Designing a minibinder against a RelE family toxin

We begin with a lysine on a loop of our target, in a stretch crowded with positive side chains, next to strands that offer a hydrophobic patch. The target is a RelE family toxin of a type II toxin-antitoxin system, from an uncultured Campylobacter species.

Here is its sequence: MRWRTEYNEQVLKELARLDKVDAKMILSSIQEFADRFSPEYEKSLMASGKIKKLKSKRNLYRLRFRVFRVIYCKENEQLKILVIRIGHRKDVYENL

And here is our starting minibinder, 91 residues long: QPSSAILKILASFMSKEELEEFEKLIDKIQDYFWRLVDEQEELEEEQEQQQQQEELEEELEEIEEKIDKAFALVMSATAFYDIAEKRLASQ

Predicted structure:
């Protein structure tokens, strides 16, 4: 059964600010996950730690890729990509 | 959640410069949210290793509430930003 992907507008805006190669790689990675999505696939990714269900009153999942993370939820066979975090640290000294 | 009409009125007061500053605030809220996500994961790993559960469960409950509130704030702030940006782009 095929799941549709919906992106929160802010996620698309963050991707649009990246250079085109990085944005394309991130979008392709998310789309590949969505194209293969099934409850069984999700369980296997949870077992490997790539997906974790957040402890929250909302049904939120964190999906980790090599250089970025997303928060998604599932509704009516639709994957909603809600928040993204690119894994690069800012090169400024703000994390002290 | 504020009504759509109220958000559109508030968004009409936003200049391009004010939107840029608001975007920096959104970045800080998102940083806070992701730190909470990381902290929850660290505590869950610690809980599994130690097999002593009560103190860590209280901390996890506190972080759960903070995550819910921070997520709601991220979603609301980004929705408002989108409305304001679209109004400026249509000028």
């Amino acid at each position: 059964m095929r799941w549709r992907t919906e992106y929160n507008e802010q996620v698309l805006k963050e991707l649009a600010r990246l250079d085109k190669v990085d944005a394309k790689m991130i979008l392709s990675s998310i789309q590949e996950f969505a194209d293969r999505f099934s409850p069984e696939y999700e369980k296997s990714l949870m077992a490997s730690g790539k997906i974790k269900k957040l402890k929250s009153k909302r049904n939120l999942y964190r999906l980790r890729f090599r250089v970025f993370r997303v928060i998604y939820c599932k509704e009516n066979e639709q994957l909603k990509i809600l928040v993204i975090r690119i894994g690069h640290r800012k090169d400024v000294y703000e994390n002290l | 959640q504020p009504s759509s009409a109220i958000l559109k009125i508030l968004a009409s007061f936003m200049s391009k410069e004010e939107l840029e500053e608001f975007e920096k605030l959104i970045d800080k809220i998102q940083d806070y949210f992701w730190r909470l996500v990381d902290e929850q994961e660290e505590l869950e790993e610690e809980q599994e290793q130690q097999q002593q559960q009560e103190e860590l469960e209280e901390e996890l409950e506190e972080i759960e509430e903070k995550i819910d509130k921070a997520f709601a704030l991220v979603m609301s702030a980004t929705a408002f930003y989108d409305i304001a940006e679209k109004r400026l782009a249509s000028q």

The binder uses its second and third helices. Its Phe33, Trp34 and Phe71 cover the hydrophobic patch, its Asp31, Asp38 and Glu41 pair with target arginines, and its Gln40 and Glu64 meet that loop lysine, Lys55. All structures and outcomes here are computed, so experiments could tell a different story. Each mutant is made from the running best and compared with it.

1. We start with E64D/F71Y, both in the third helix, and predicted affinity is lower. Binder Glu64 lies against target Lys55 and Ser56, and binder Phe71 against target Arg58, Leu60, Leu82 and Val83. The mutant cannot be placed reliably, so we have no new contacts to read. A shorter acid or a hydroxyl in a greasy patch could each be responsible.

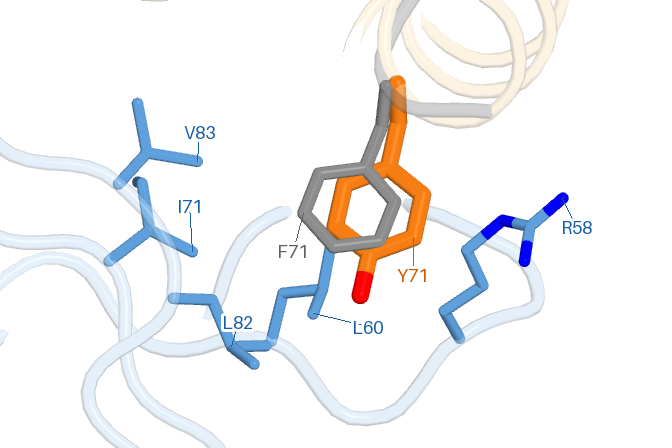
F71Y on the earlier design's pose, with the old side chain gray, the new one orange, and target Arg58, Leu60, Ile71, Leu82 and Val83 blue. Throughout, dashed lines are the polar contacts of just the one model drawn; only those that persist from model to model count as bonds in the text.

2. With E44M/D82N, predicted affinity is higher. In the second helix, Glu44 only grazes target Lys55, whereas methionine rests against it. In the third, Asp82 pairs with target Lys13 but sits near the negative Glu9; asparagine gives up the salt bridge and hydrogen-bonds to Glu9. Better packing and relieved repulsion are both plausible reasons, and we carry both replacements forward.

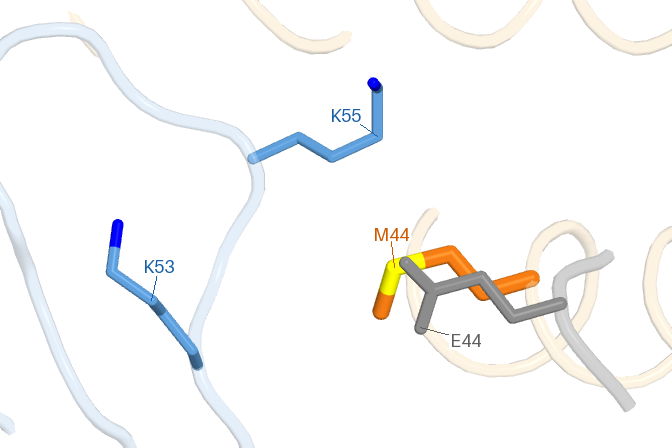
E44M beside target Lys53 and Lys55.

3. E64A/T78S leaves predicted affinity about the same. Binder Ala64 still touches target Lys55 but lets go of Ser56, while binder Ser78 touches target Gln10 as threonine does. Elsewhere, salt bridges are traded, with binder Glu57 now reaching target Lys55, which may offset any loss. The running best stays.

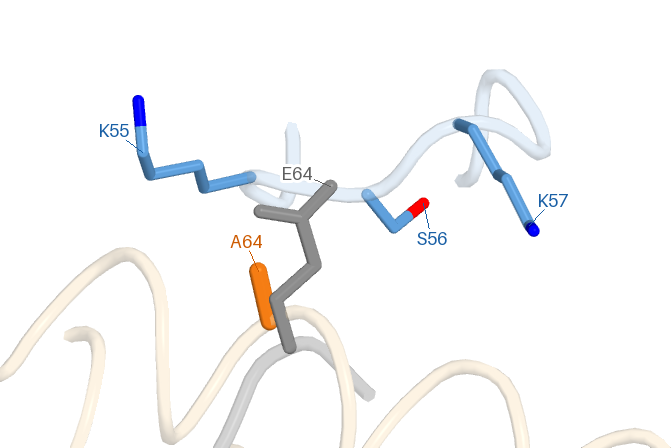
E64A with target Lys55, Ser56 and Lys57.

4. Now take Q40N, in the second helix: predicted affinity is higher. The shorter amide keeps both the packing against target Lys55 and the hydrogen bond to its backbone, and adds contact with Leu54. Binder Val37 also gains target Arg62 and Ile71, and binder Glu64 gains target Lys57, suggesting a closer fit around the loop. Asn40 joins the running best.

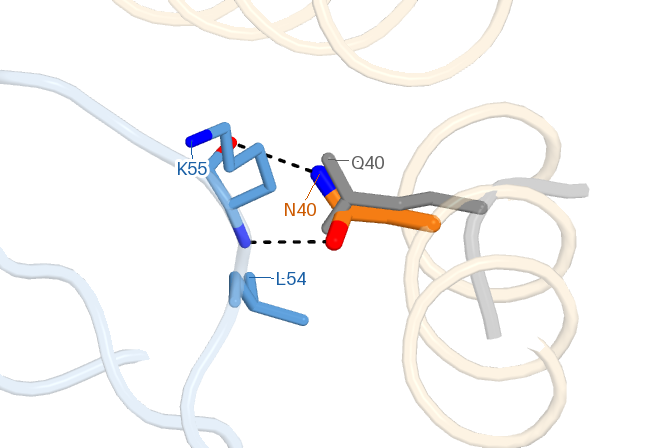
Q40N next to target Leu54 and Lys55.

5. For E23R, earlier in the same helix, predicted affinity is lower. Binder Glu23 forms a salt bridge with target Arg17, and the replacement puts a positive charge beside that arginine. Exchanging attraction for repulsion is the likely cost.

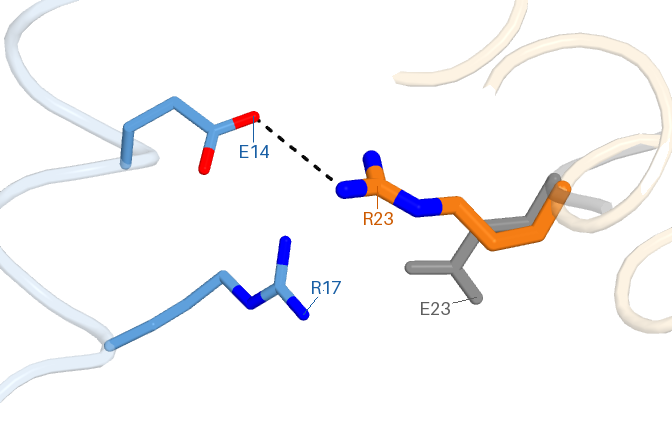
E23R with target Glu14 and Arg17.

6. E23R/D27G gives lower predicted affinity. The salt bridge to target Arg17 disappears, and this time binder Arg23 finds no lasting partner. Binder position 27 has none before or after, although glycine may loosen the second helix.

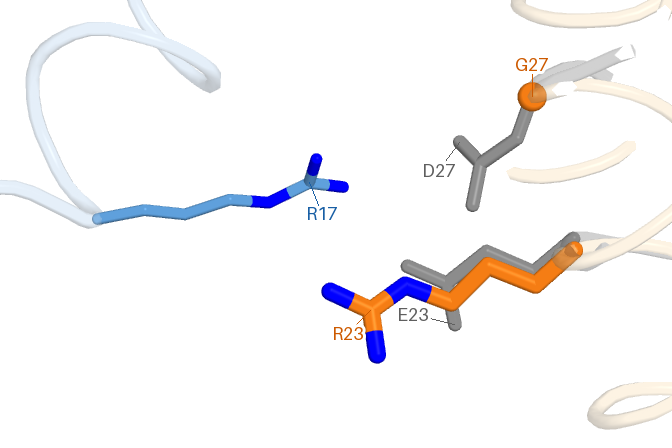
E23R/D27G with target Arg17.

7. Next comes Q30K/F71I, and predicted affinity is much lower. Gln30, in the binder's second helix, only brushes target Gln10 and Glu14, while binder Phe71 sits on the hydrophobic patch. Isoleucine may fail to fill the ring's place, but with no dependable model of this complex we cannot apportion the blame.

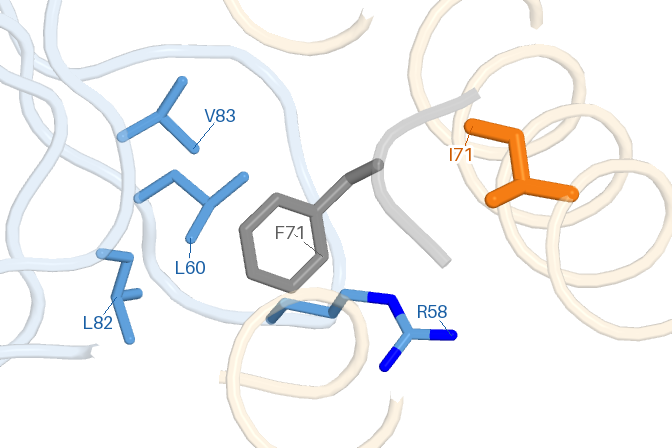
F71I on the earlier design's pose, among target Arg58, Leu60, Leu82 and Val83.

8. With E23Y, predicted affinity comes out lower. The tyrosine leans on target Arg17 and hydrogen-bonds to it and to Glu14, but cannot supply glutamate's salt bridge. Binder Asp68 also loses its hydrogen bonds to the target loop. Together with E23R, this suggests that negative charge matters at binder position 23.

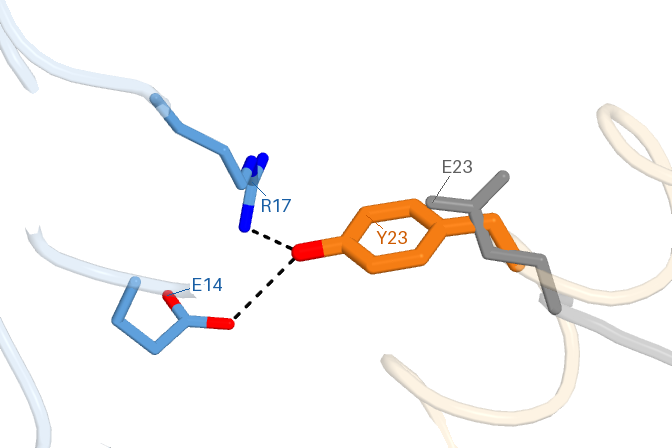
E23Y alongside target Glu14 and Arg17.

9. L25Y/Q30L, both in the second helix, yields higher predicted affinity. Binder Leu30 settles against target Gln10, which glutamine hardly reaches, while binder position 25 makes no lasting target contact either way. The added packing is an attractive explanation, but neither replacement is tested alone. Both enter the running best.

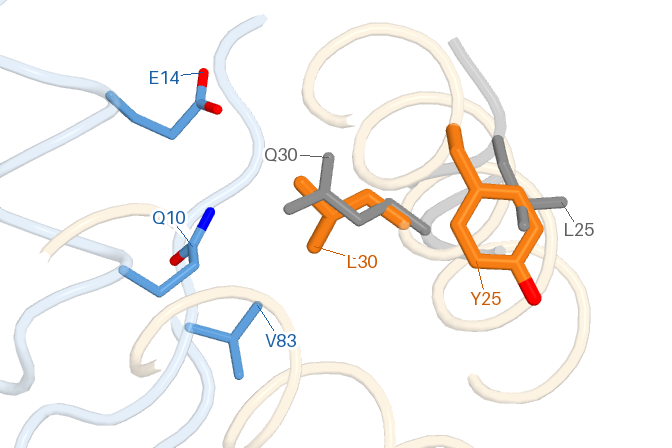
L25Y/Q30L with target Gln10, Glu14 and Val83.

10. Moving to the third helix, L60Q/T78S makes predicted affinity far lower. Beforehand, binder Leu60 touches target Lys55, and binder Thr78 touches target Glu9 and Gln10; afterwards, the binder's placement is uncertain. Since T78S is tolerated in mutant 3, suspicion falls on losing the leucine, though the surrounding sequence differs.

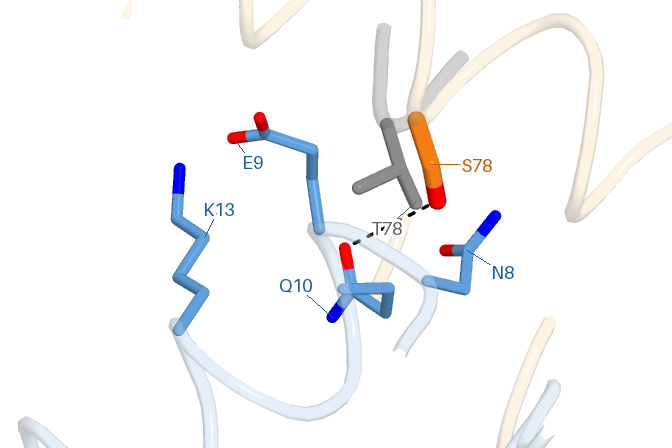
T78S with target Asn8, Glu9, Gln10 and Lys13.

11. For L30K/E64S, predicted affinity is much lower. Binder Lys30 trades leucine's packing on target Gln10 for a salt bridge with Glu14. Binder Glu64 spans target Lys55, Ser56 and Lys57, whereas serine reaches only Lys55, hydrogen-bonding to its backbone. The new polar contacts apparently do not repay what is lost.

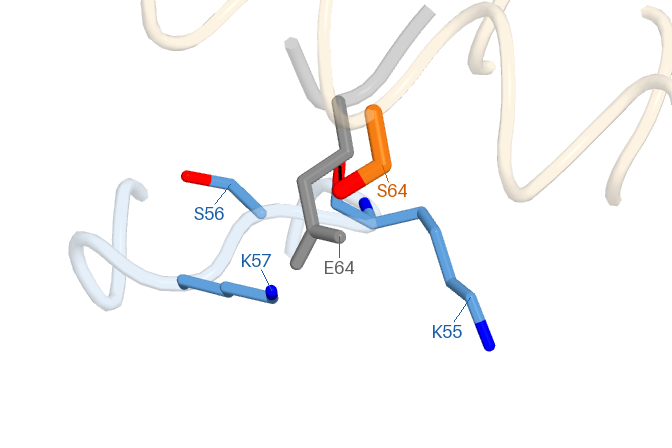
E64S beside target Lys55, Ser56 and Lys57.

12. Consider D27G/L30K: predicted affinity is lower. In the current running best, binder Asp27 pairs with target Arg17, despite lying near the negative Glu14, and glycine removes those interactions. Binder Lys30 leaves target Gln10 for a salt bridge with Glu14 and a backbone hydrogen bond to Arg85. Either replacement could account for the decline.

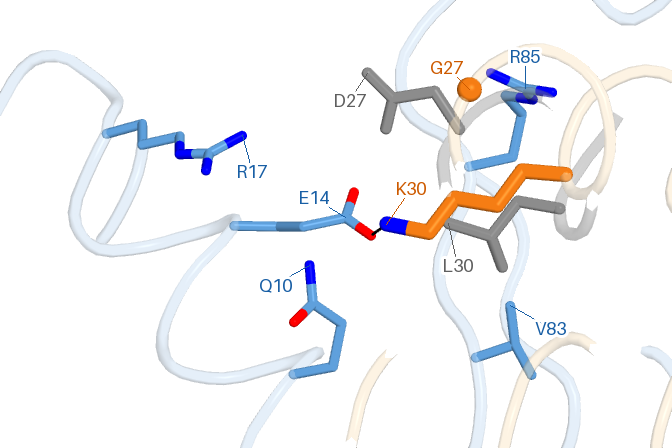
D27G/L30K with target Gln10, Glu14, Arg17, Val83 and Arg85.

13. L60Q/E64S sends predicted affinity far lower. Binder Gln60 scarcely meets target Lys55, where leucine makes steady contact, and binder Ser64 again reaches only that lysine. Binder Asn40 also loses its hydrogen bond to the target's Lys55 backbone and its contact with Leu54, so the whole hold on the loop seems to slacken.

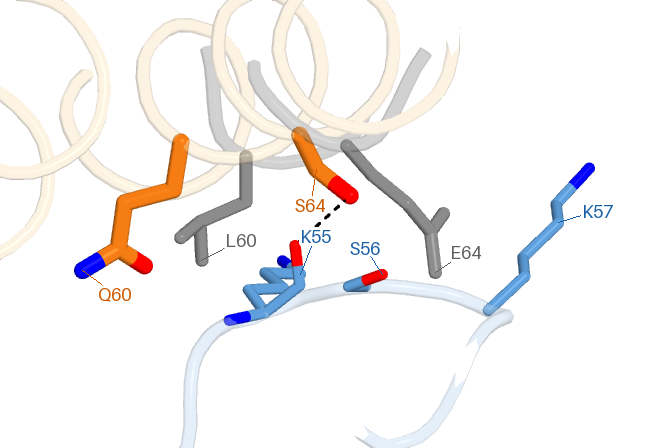
L60Q/E64S with target Lys55, Ser56 and Lys57.

14. With E64S alone, predicted affinity is much lower. Serine hydrogen-bonds to the backbone of target Lys55 but gives up Ser56 and Lys57, and this replacement could be enough to explain mutants 11 and 13. Lost reach is not a complete answer, though, because the even smaller alanine is tolerated in mutant 3, on an earlier design. The contacts do not settle that difference.

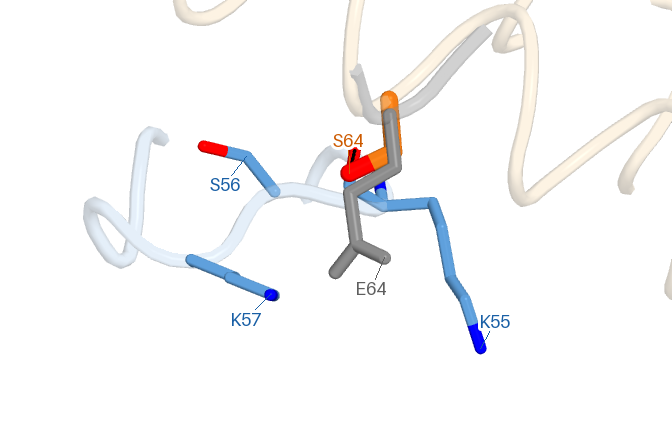
E64S against target Lys55, Ser56 and Lys57.

15. E23R/K86R has lower predicted affinity. Arg86, in the binder's third helix, gains a salt bridge with target Glu9 where lysine has no stable partner. But binder Arg23 forfeits glutamate's pairing with target Lys13 and Arg17 and faces the latter's positive charge, which probably outweighs any gain.

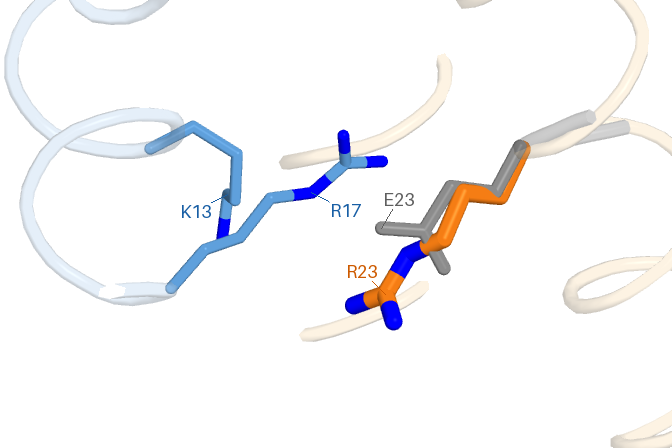
E23R near target Lys13 and Arg17.

16. With V37G/Y81P, predicted affinity is far lower. Val37, in the binder's second helix, nestles among target Leu54, Arg62 and Ile71, and Tyr81, in its third, rests on target Lys13. No trustworthy arrangement emerges for the mutant. Glycine and proline both tend to disrupt helices, so the damage may involve shape as well as packing.

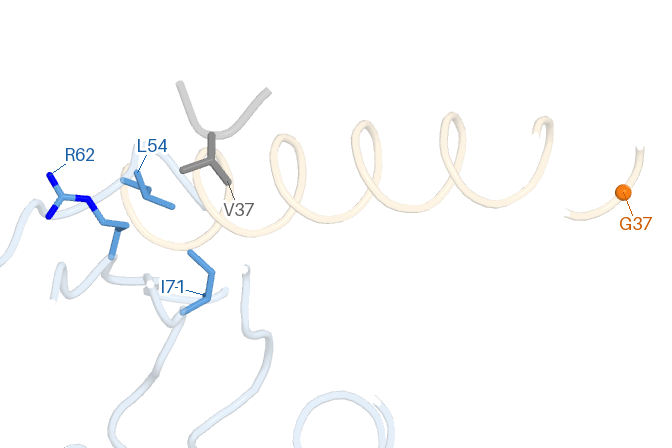
V37G on the earlier design's pose, with target Leu54, Arg62 and Ile71.

Our overall best is therefore mutant 9, carrying L25Y/Q30L/Q40N/E44M/D82N, with predicted affinity much higher than at the start.

Here is its sequence: QPSSAILKILASFMSKEELEEFEKYIDKILDYFWRLVDENEELMEEQEQQQQQEELEEELEEIEEKIDKAFALVMSATAFYNIAEKRLASQ

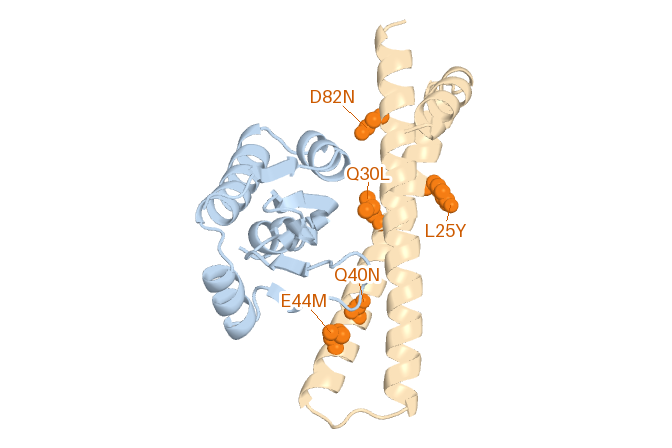
The whole final complex, with the target pale blue, the binder pale orange, and side chains that differ from the start as orange spheres.

So what does this target want? The predictions favor a hydrophobic center bordered by acids. Binder Phe33, Trp34, Val37 and Phe71 cover the patch around target Ile71 and Val83, while binder Asp31, Asp38 and Glu41 pair with target Arg85, Arg69 and Arg62. Their importance rests mainly on modelled contacts, since none is replaced alone. The evidence is more direct for an acid at binder position 23, facing target Lys13 and Arg17.

Around target Lys55, the predictions favor a close wrap of binder side chains: the short amide Asn40, the nonpolar Met44 and Leu60, and Glu64. Near target Glu9 and Gln10, they favor the binder's neutral Asn82 and Leu30. Of these, only positions 40 and 64 are tested singly.

What should we avoid in the binder? The predictions argue against arginine or tyrosine at 23 and serine at 64. From paired replacements only, they also caution against lysine at 30, glutamine at 60, tyrosine or isoleucine at 71, and glycine or proline within the contacting helices. And whenever a replacement offers a new hydrogen bond or salt bridge, we should ask what it gives up in return.